# Mutations in a minibinder against a PIN domain-containing protein

Target, PIN domain-containing protein from Rhizobiaceae (possibly one domain of it): MQANFILLDTSVLSEARRSVPHEDVLAFLFQIPPGAVAVAPPVIFELERGAINAGILDQERGRRFSDWVDDLLKTDVHTPAVDAGVKKLLARMSMVPELAGFWRSPDNSSKMRFGCDPEIAAVAIVHGIPIASCDVGDFLRIHRHFPLPGLYSPLDGIWHVEPSHGWHIPELGEPGPDDWRQMIVPIS

Starting design, an 85-residue minibinder: MKELLLEIFKKAKENSEAADIQIRGLKIGLRRVEKGKSSEQIRKKKAMVRYVLFLLAREANIPISSEQVDSFTVEEIKEAIKEVE

Folding the sequences together gives this model.
């Protein structure tokens, strides 16, 4: 039996701590049962980098965001590994000309890109875990070259890439003591 | 059982910064139950409402049973929400 996880990207997870989250995303977050959430290491990188950036202007706010990331990792979320298979797939992605913009600006800027969408996708593909994202465009670009195991947008309620037959979300039960839903809390 | 719901909501708001967002989640879930077009949609949204009620009770430090949660009517929940908004 295949594990029934959904991998939340940074755009979805950021809504869990917003003061006024998008209504459809908030509903989606409350509907995911305990033990079904996966958080990929590149998402953790993006969340922590965002916390550090927030701390440049407001040190206390930056610390609260970083503490939130630490607390998320103490919950029942699953963290799929960035193993050798993931890195080999990521290397293949980096050699596709249509995807080159994920690593370098096409205008000959020396500016490096720090977006993690290819690595998030590689984790999803290698581990067979569908992705939930509010920003499906970049993942769809990757999907054209490297088929994703699924891509859901809570903003429109649509599977832009349908998950495999037999994949399903477990039934929503009562909250446990380390239920990740405790992380649905505004940070002002 | 409206009195119990009010106690839960008031204590949760006193105890936790998460209570207001959980109550907002209840509102969203109830609205979607009323607009559900299939048995599956309705079942999923009822499960969400049930789950958020347990979260609120945890925030309130008021233990409740599955029987108590299942006994709350949609109308009782909606009335209690309006009283704490």
């Amino acid at each position: 039996m295949q594990a029934n996880f959904i991998l939340l990207d940074t755009s979805v997870l950021s809504e869990a701590r917003r003061s006024v989250p998008h209504e459809d995303v908030l509903a989606f977050l409350f509907q995911i049962p305990p033990g079904a959430v996966a958080v990929a290491p590149p998402v953790i990188f993006e969340l922590e980098r965002g916390a550090i950036n927030a701390g440049i202007l407001d040190q206390e706010r930056g610390r609260r965001f970083s503490d939130w990331v630490d607390d998320l990792l103490k919950t029942d979320v699953h963290t799929p590994a960035v193993d050798a298979g993931v890195k080999k797939l990521l290397a293949r992605m980096s050699m596709v000309p249509e995807l080159a913009g994920f690593w370098r600006s096409p205008d000959n800027s020396s500016k490096m890109r720090f977006g993690c969408d290819p690595e998030i996708a590689a984790v999803a593909i290698v581990h067979g875990i569908p992705i939930a994202s509010c920003d499906v465009g970049d993942f769809l670009r990757i999907h054209r070259h490297f088929p994703l195991p699924g891509l859901y947008s809570p903003l429109d309620g649509i599977w832009h890439v349908e998950p495999s037959h037999g994949w399903h979300i477990p039934e929503l039960g009562e909250p446990g003591p380390d239920d990740w839903r405790q992380m649905i809390v505004p940070i002002s | 059982m409206k009195e119990l719901l009010l106690e839960i909501f008031k204590k949760a708001k006193e105890n936790s910064e998460a209570a207001d967002i959980q109550i907002r989640g209840l509102k969203i879930g109830l609205r979607r139950v009323e607009k559900g077009k299939s048995s599956e949609q309705i079942r999923k949204k009822k499960a969400m409402v049930r789950y958020v009620l347990f979260l609120l009770a945890r925030e309130a430090n008021i233990p409740i049973s599955s029987e108590q949660v299942d006994s709350f009517t949609v109308e009782e929940i909606k009335e209690a929400i309006k009283e704490v908004e």

Both the structures and the effects on binding described here were computed from models, and none has been tested by experiment.

1. The first template was the starting design, and the first mutant was Glu17Asp/Phe54Leu. Binder Glu17, in the loop before the second helix, lay lightly against target Val185 and Pro186. Binder Phe54, on the third helix, packed against target Glu174 and Pro175. Predicted binding was improved, and the mutant became the template. Asp17 and Leu54 touched the same target residues as their predecessors, so the contacts do not explain the gain.

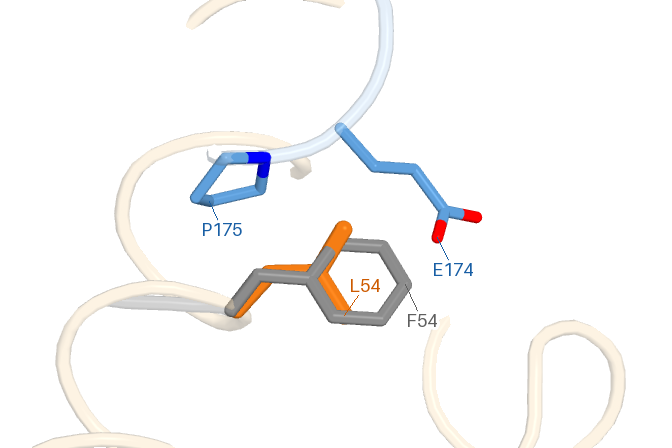
Phe54Leu beside target Glu174 and Pro175, with the old side chain in gray, the new one in orange and the target's residues in blue. Throughout, dashed lines are the polar contacts of just the one model drawn; the discussion ignores those that don't recur across predictions.

2. The next mutant was Asp17Pro/Arg24Tyr/Lys45Asn. Asp17 made only slight contact with target Val185 and Pro186. Arg24, on the second helix, hydrogen-bonded to the backbone of target Pro21 and packed on target Leu26. Lys45, on the third helix, came close to target Gln31 without settling there. The mutant was expected to be a stronger binder than the template and replaced it. Pro17 now packed on Val185, Tyr24 packed on target Glu23 and Leu26 and hydrogen-bonded to Glu23, and Asn45 hydrogen-bonded to Gln31. Placing a nonpolar residue, rather than a charged one, beside Val185 may have helped, but the three mutations cannot be separated.

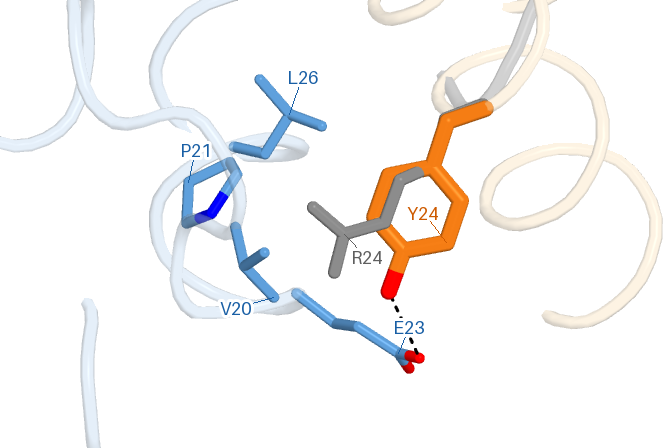
Arg24Tyr near target Pro21, Glu23 and Leu26.

3. Ile28Ser/Tyr51Leu/Leu54Ala followed. Ile28, on the second helix, packed on target Glu23 and Leu26. Tyr51, on the third, packed on target Leu172, Glu174, Pro175 and Arg181 and hydrogen-bonded to target Asp179 and Arg181. Leu54 packed on Glu174 and Pro175. Predicted binding was much weaker, and the template was kept. Ser28 held Glu23 through packing and a hydrogen bond but lost Leu26. Leu51 kept only Pro175 and Arg181, and Ala54 only Pro175. The likely reason is a combined loss of nonpolar surface, with no single mutation identifiable as the cause.

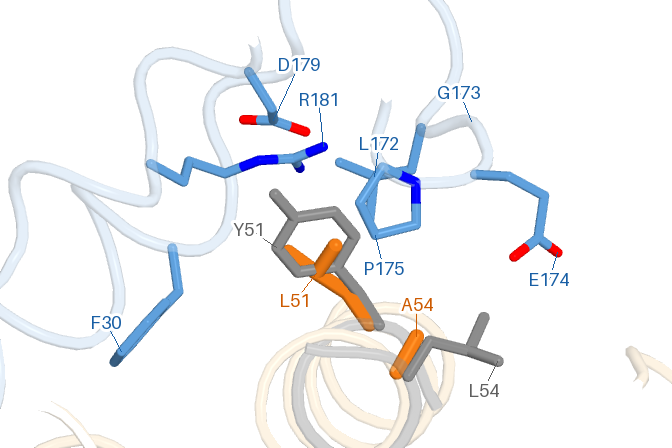
Tyr51Leu and Leu54Ala near target Leu172, Glu174, Pro175, Asp179 and Arg181.

4. Arg43His/Tyr51Lys altered two positions on the third helix. Arg43 formed a salt bridge with target Glu171, while Tyr51 had the broad packing and two hydrogen bonds described above. The mutant was expected to be a far weaker binder, and the template stayed. His43 had no lasting contact with the target. Lys51 packed on target Leu172 and Arg181, losing both hydrogen bonds. Repulsion between the positive charges of Lys51 and Arg181 probably contributed, though the change at 43 may also have played a part.

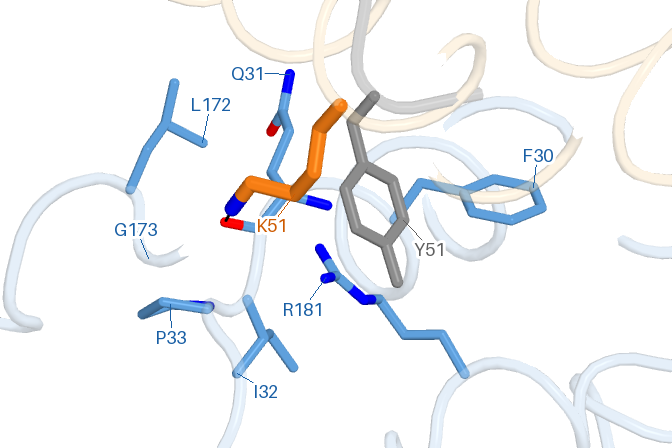
Tyr51Lys near target Leu172 and Arg181.

5. In Gln22Ser/Leu55Pro, Gln22 on the second helix packed on target Phe30, and Leu55 on the third helix packed on target Phe30 and Pro175. Affinity was expected to fall sharply, so the template was retained. Ser22 only grazed Phe30, and Pro55 reached Pro175 alone. Tyr51 also lost its hydrogen bonds to target Asp179 and Arg181, and Pro17 its packing on Val185. Proline fits poorly within a helix, so Leu55Pro may have disturbed the binder itself, although Gln22Ser was present too.

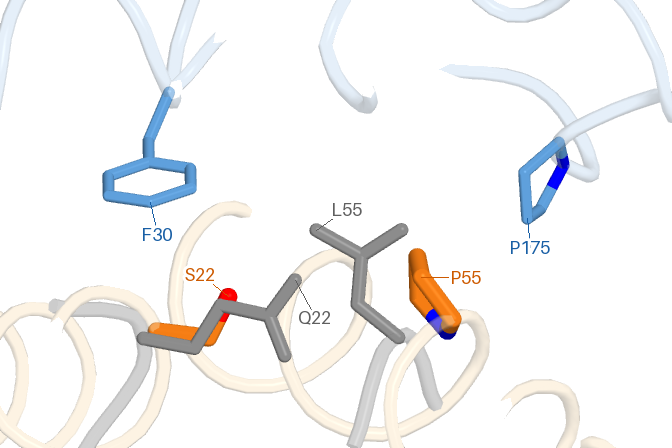
Gln22Ser and Leu55Pro near target Phe30 and Pro175.

6. Tyr51Ser was made alone. In the template, Tyr51 packed on target Leu172, Glu174, Pro175 and Arg181 and hydrogen-bonded to Asp179 and Arg181. Predicted binding was improved, and this mutant became the template. Ser51 packed on Leu172 and hydrogen-bonded to Arg181. Nearby, Leu55 gained packing on Arg181, while Leu54 lost its packing on Glu174 and binder Ser66 its hydrogen bond to Glu174. Overall the contacts became fewer, so they do not account for the improvement, but the effect belongs to this one mutation.

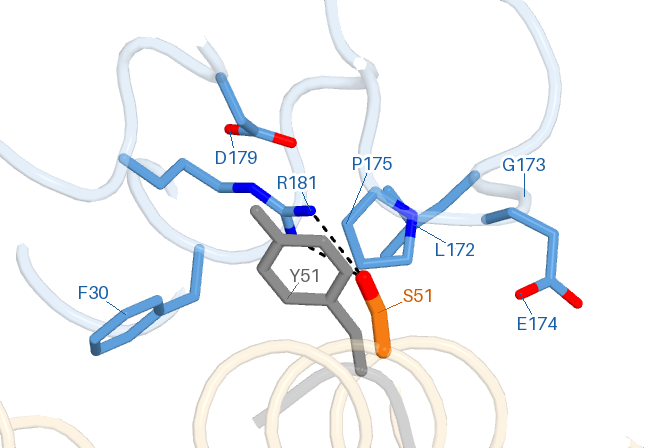
Tyr51Ser near target Leu172, Glu174, Pro175, Asp179 and Arg181.

7. Lys44Glu/Ser51Asp/Arg58Lys changed three positions on the third helix. Lys44 lay lightly against target Gln31. Ser51 had the contacts just described. Arg58 hydrogen-bonded to the backbone of target Pro175 and Gly176 and packed on Pro175. Predicted binding was greatly reduced, and the template was unchanged. Asp51 formed a salt bridge with target Arg181, and Glu44 still brushed Gln31. Lys58, however, made only slight contact with Gly176, Pro177 and Gln182, and binder Arg50 lost its salt bridge with target Glu174. Loss of the hydrogen bonds at 58 may have outweighed the new salt bridge, but the mutations were not tested apart.

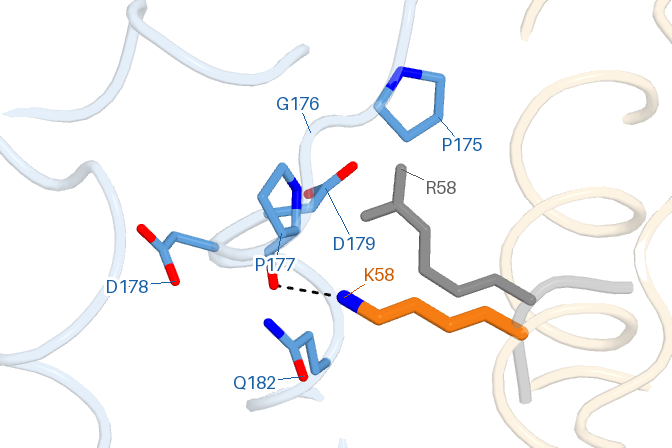
Arg58Lys near target Pro175, Gly176, Pro177 and Gln182.

8. Arg43Glu/Glu59Asp affected two charged residues of the third helix. Arg43 formed a salt bridge with target Glu171, and Glu59 lay near target Gln182. Predicted binding was essentially unchanged, and the template was not replaced. Neither new residue held a lasting contact, and Leu55 lost its packing on Phe30. The salt bridge at 43 therefore seems to add little, perhaps because charged groups must give up water to pair.

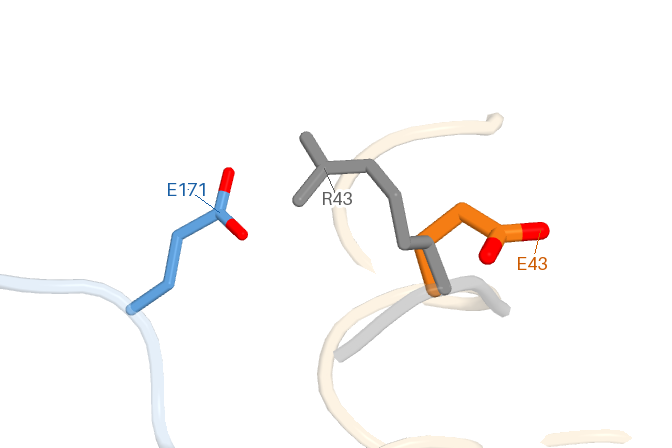
Arg43Glu near target Glu171.

9. Arg50Val was another single mutation. Arg50, on the third helix, formed a salt bridge with target Glu174. The mutant was expected to bind about as well as the template, which was kept. Val50 had no steady contact with the target, while Leu54 regained packing on Glu174. That packing may have offset the lost charge pair.

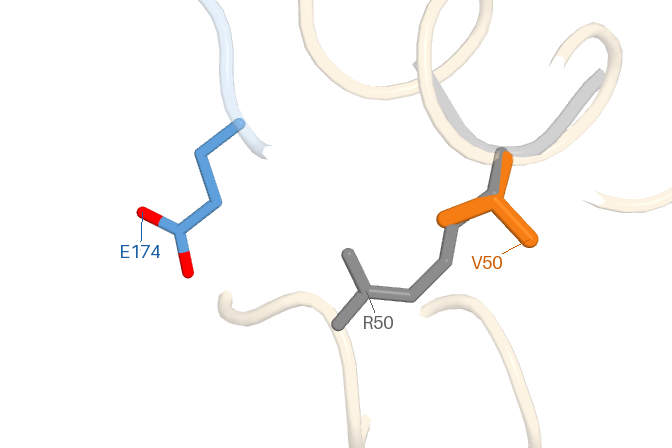
Arg50Val near target Glu174.

10. Met48Phe/Arg50Ala/Leu54Glu altered three residues of the third helix. Met48 packed on target Ala27, Phe30 and Gln31, Arg50 paired with Glu174, and Leu54 packed on Pro175. The mutant was expected to be a much weaker binder, leaving the template in place. Phe48 kept all three of Met48's contacts, but Ala50 and Glu54 had none that lasted. On the second helix, Tyr24 lost its contacts with Glu23, and Arg32 its packing on Ala27. Exchanging nonpolar Leu54 for a negative charge near target Glu174 is a plausible cause, though Met48Phe cannot be excluded.

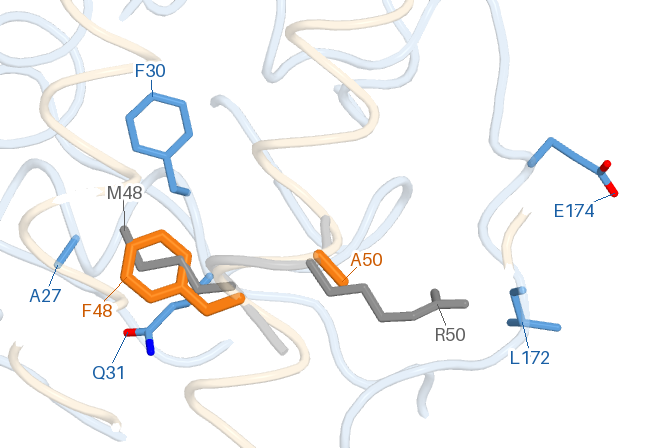
Met48Phe and Arg50Ala near target Ala27, Phe30, Gln31 and Glu174.

11. Met48Leu/Arg58Trp returned to two positions already examined. Met48 packed on target Ala27, Phe30 and Gln31. Arg58 hydrogen-bonded to the backbone of Pro175 and Gly176 and packed on Pro175. Predicted binding was reduced, and the template remained. Leu48 lost Ala27. Trp58 packed on Pro175, Gly176 and Pro177 but made no hydrogen bonds, and Arg50 lost its salt bridge. The missing hydrogen bonds at 58 may explain part of the decline, with the share due to Met48Leu unknown.

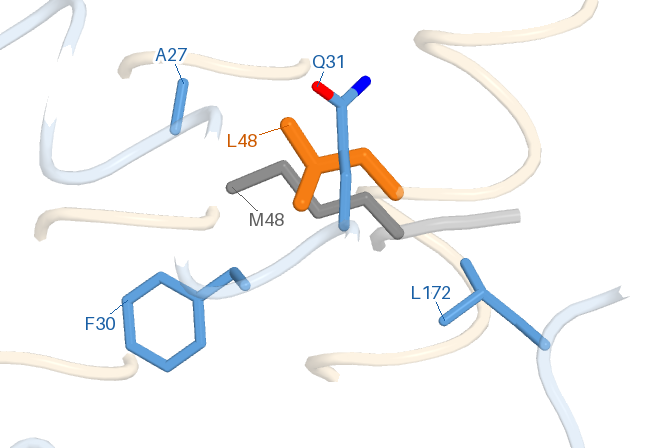
Met48Leu near target Ala27, Phe30 and Gln31.

12. Leu54Val/Leu55Gly changed neighboring residues on the third helix. Leu54 packed on target Pro175, and Leu55 on target Phe30, Pro175 and Arg181. Affinity was expected to drop markedly, and the template was kept. Val54 still packed on Pro175, but Gly55 only skimmed it and lost the other two residues. Glycine has no side chain to fill the space Leu55 occupied, which probably mattered, although Leu54Val was not tested alone.

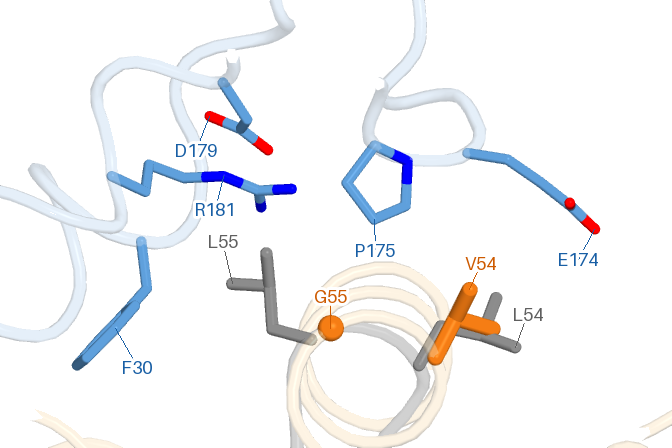
Leu54Val and Leu55Gly near target Phe30, Pro175 and Arg181.

13. Met1Gly/Tyr24Leu paired a terminal residue with one on the second helix. Met1 had no steady contact with the target. Tyr24 packed on target Glu23 and Leu26 and hydrogen-bonded to Glu23. Predicted binding was about the same, and the template did not change. Leu24 kept only Leu26, suggesting that nonpolar contact there could suffice without the hydrogen bond.

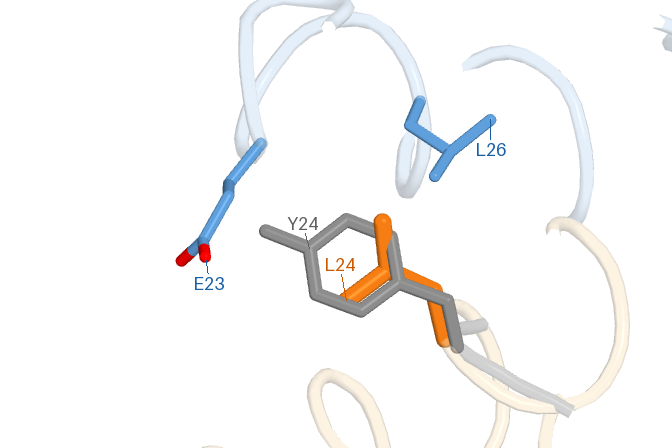
Tyr24Leu near target Glu23 and Leu26.

14. In Ala18Glu/Asn45Arg/Met48Ile, Ala18 on the second helix packed on target Val185, Asn45 hydrogen-bonded to target Gln31, and Met48 packed on Ala27, Phe30 and Gln31. Predicted binding was far weaker, and the template was retained. Glu18 packed on Gln182 and Val185, Arg45 had no lasting contact, and Ile48 exchanged Ala27 for Leu172. Arg58 also lost its hydrogen bond to the backbone of Pro175. A charged residue beside nonpolar Val185 may have been costly, but the mutations remain unseparated.

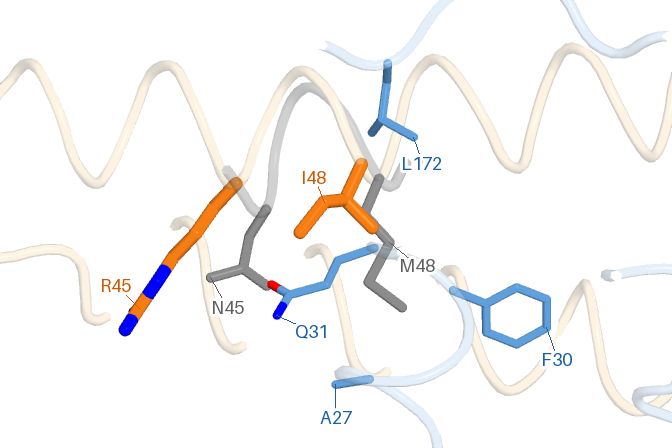
Asn45Arg and Met48Ile near target Ala27, Phe30, Gln31 and Leu172.

15. Ile21Val/Ile28Trp/Arg32Lys changed three residues of the second helix. Ile21 packed on target Pro21, Leu26, Ile184 and Pro186, and Ile28 on Glu23 and Leu26. Arg32 formed a salt bridge with target Asp24 and packed on Ala27. The mutant was expected to be a weaker binder, and the template stayed. Val21 kept only Leu26 and Pro186, Trp28 kept only Glu23, and Lys32 preserved both of Arg32's contacts. Reduced nonpolar contact at 21 and 28 is the likelier explanation.

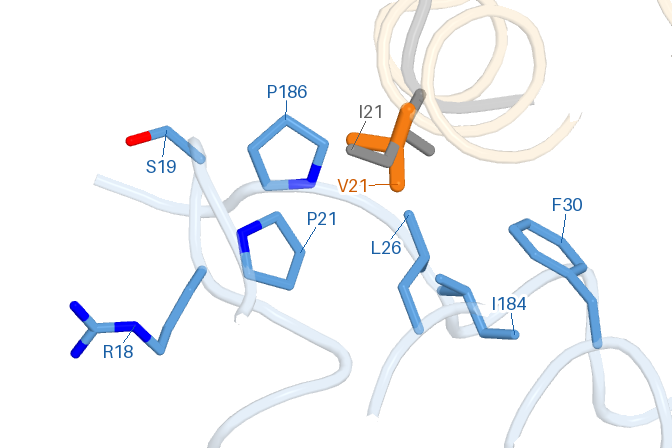
Ile21Val near target Pro21, Leu26, Ile184 and Pro186.

The overall best design was the Tyr51Ser mutant, which differs from the starting design by Glu17Pro, Arg24Tyr, Lys45Asn, Tyr51Ser and Phe54Leu. Its predicted binding was far stronger than that of the start.

Final design: MKELLLEIFKKAKENSPAADIQIYGLKIGLRRVEKGKSSEQIRKNKAMVRSVLLLLAREANIPISSEQVDSFTVEEIKEAIKEVE

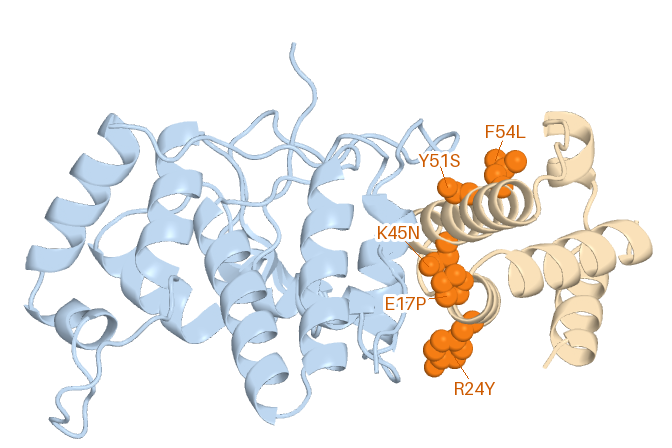
The whole final complex, with the target in pale blue, the binder in pale orange and the side chains that differ from the start as orange spheres.

What this target wants from a binder, according to the predictions, is a nonpolar core with a few well-placed polar contacts. On the third helix, they favor leucine at 55, against target Phe30, Pro175 and Arg181, and leucine at 54, beside Pro175. They also favor methionine at 48, over Ala27, Phe30 and Gln31. Replacements at these positions appeared only in weaker mutants, though always with other mutations. Arginine is favored at 58, where it reaches the backbone of Pro175 and Gly176; lysine and tryptophan both lost those hydrogen bonds. Serine is favored at 51, the clearest single gain.

On the second helix, isoleucine at 21 and 28 suits the nonpolar surface around target Leu26, while position 24 accepts tyrosine or leucine. Proline at 17 and alanine at 18 are reasonable choices beside Val185. Asparagine at 45 can hydrogen-bond to Gln31, but its separate value is unknown.

The predictions advise against proline or glycine at 55, a negative charge at 54 and lysine at 51, near target Arg181, with the caution that each was tested in company. Salt bridges deserve less weight than they might seem to: losing the one at 50 alone left predicted binding unchanged, as did losing the one at 43 alongside a second mutation.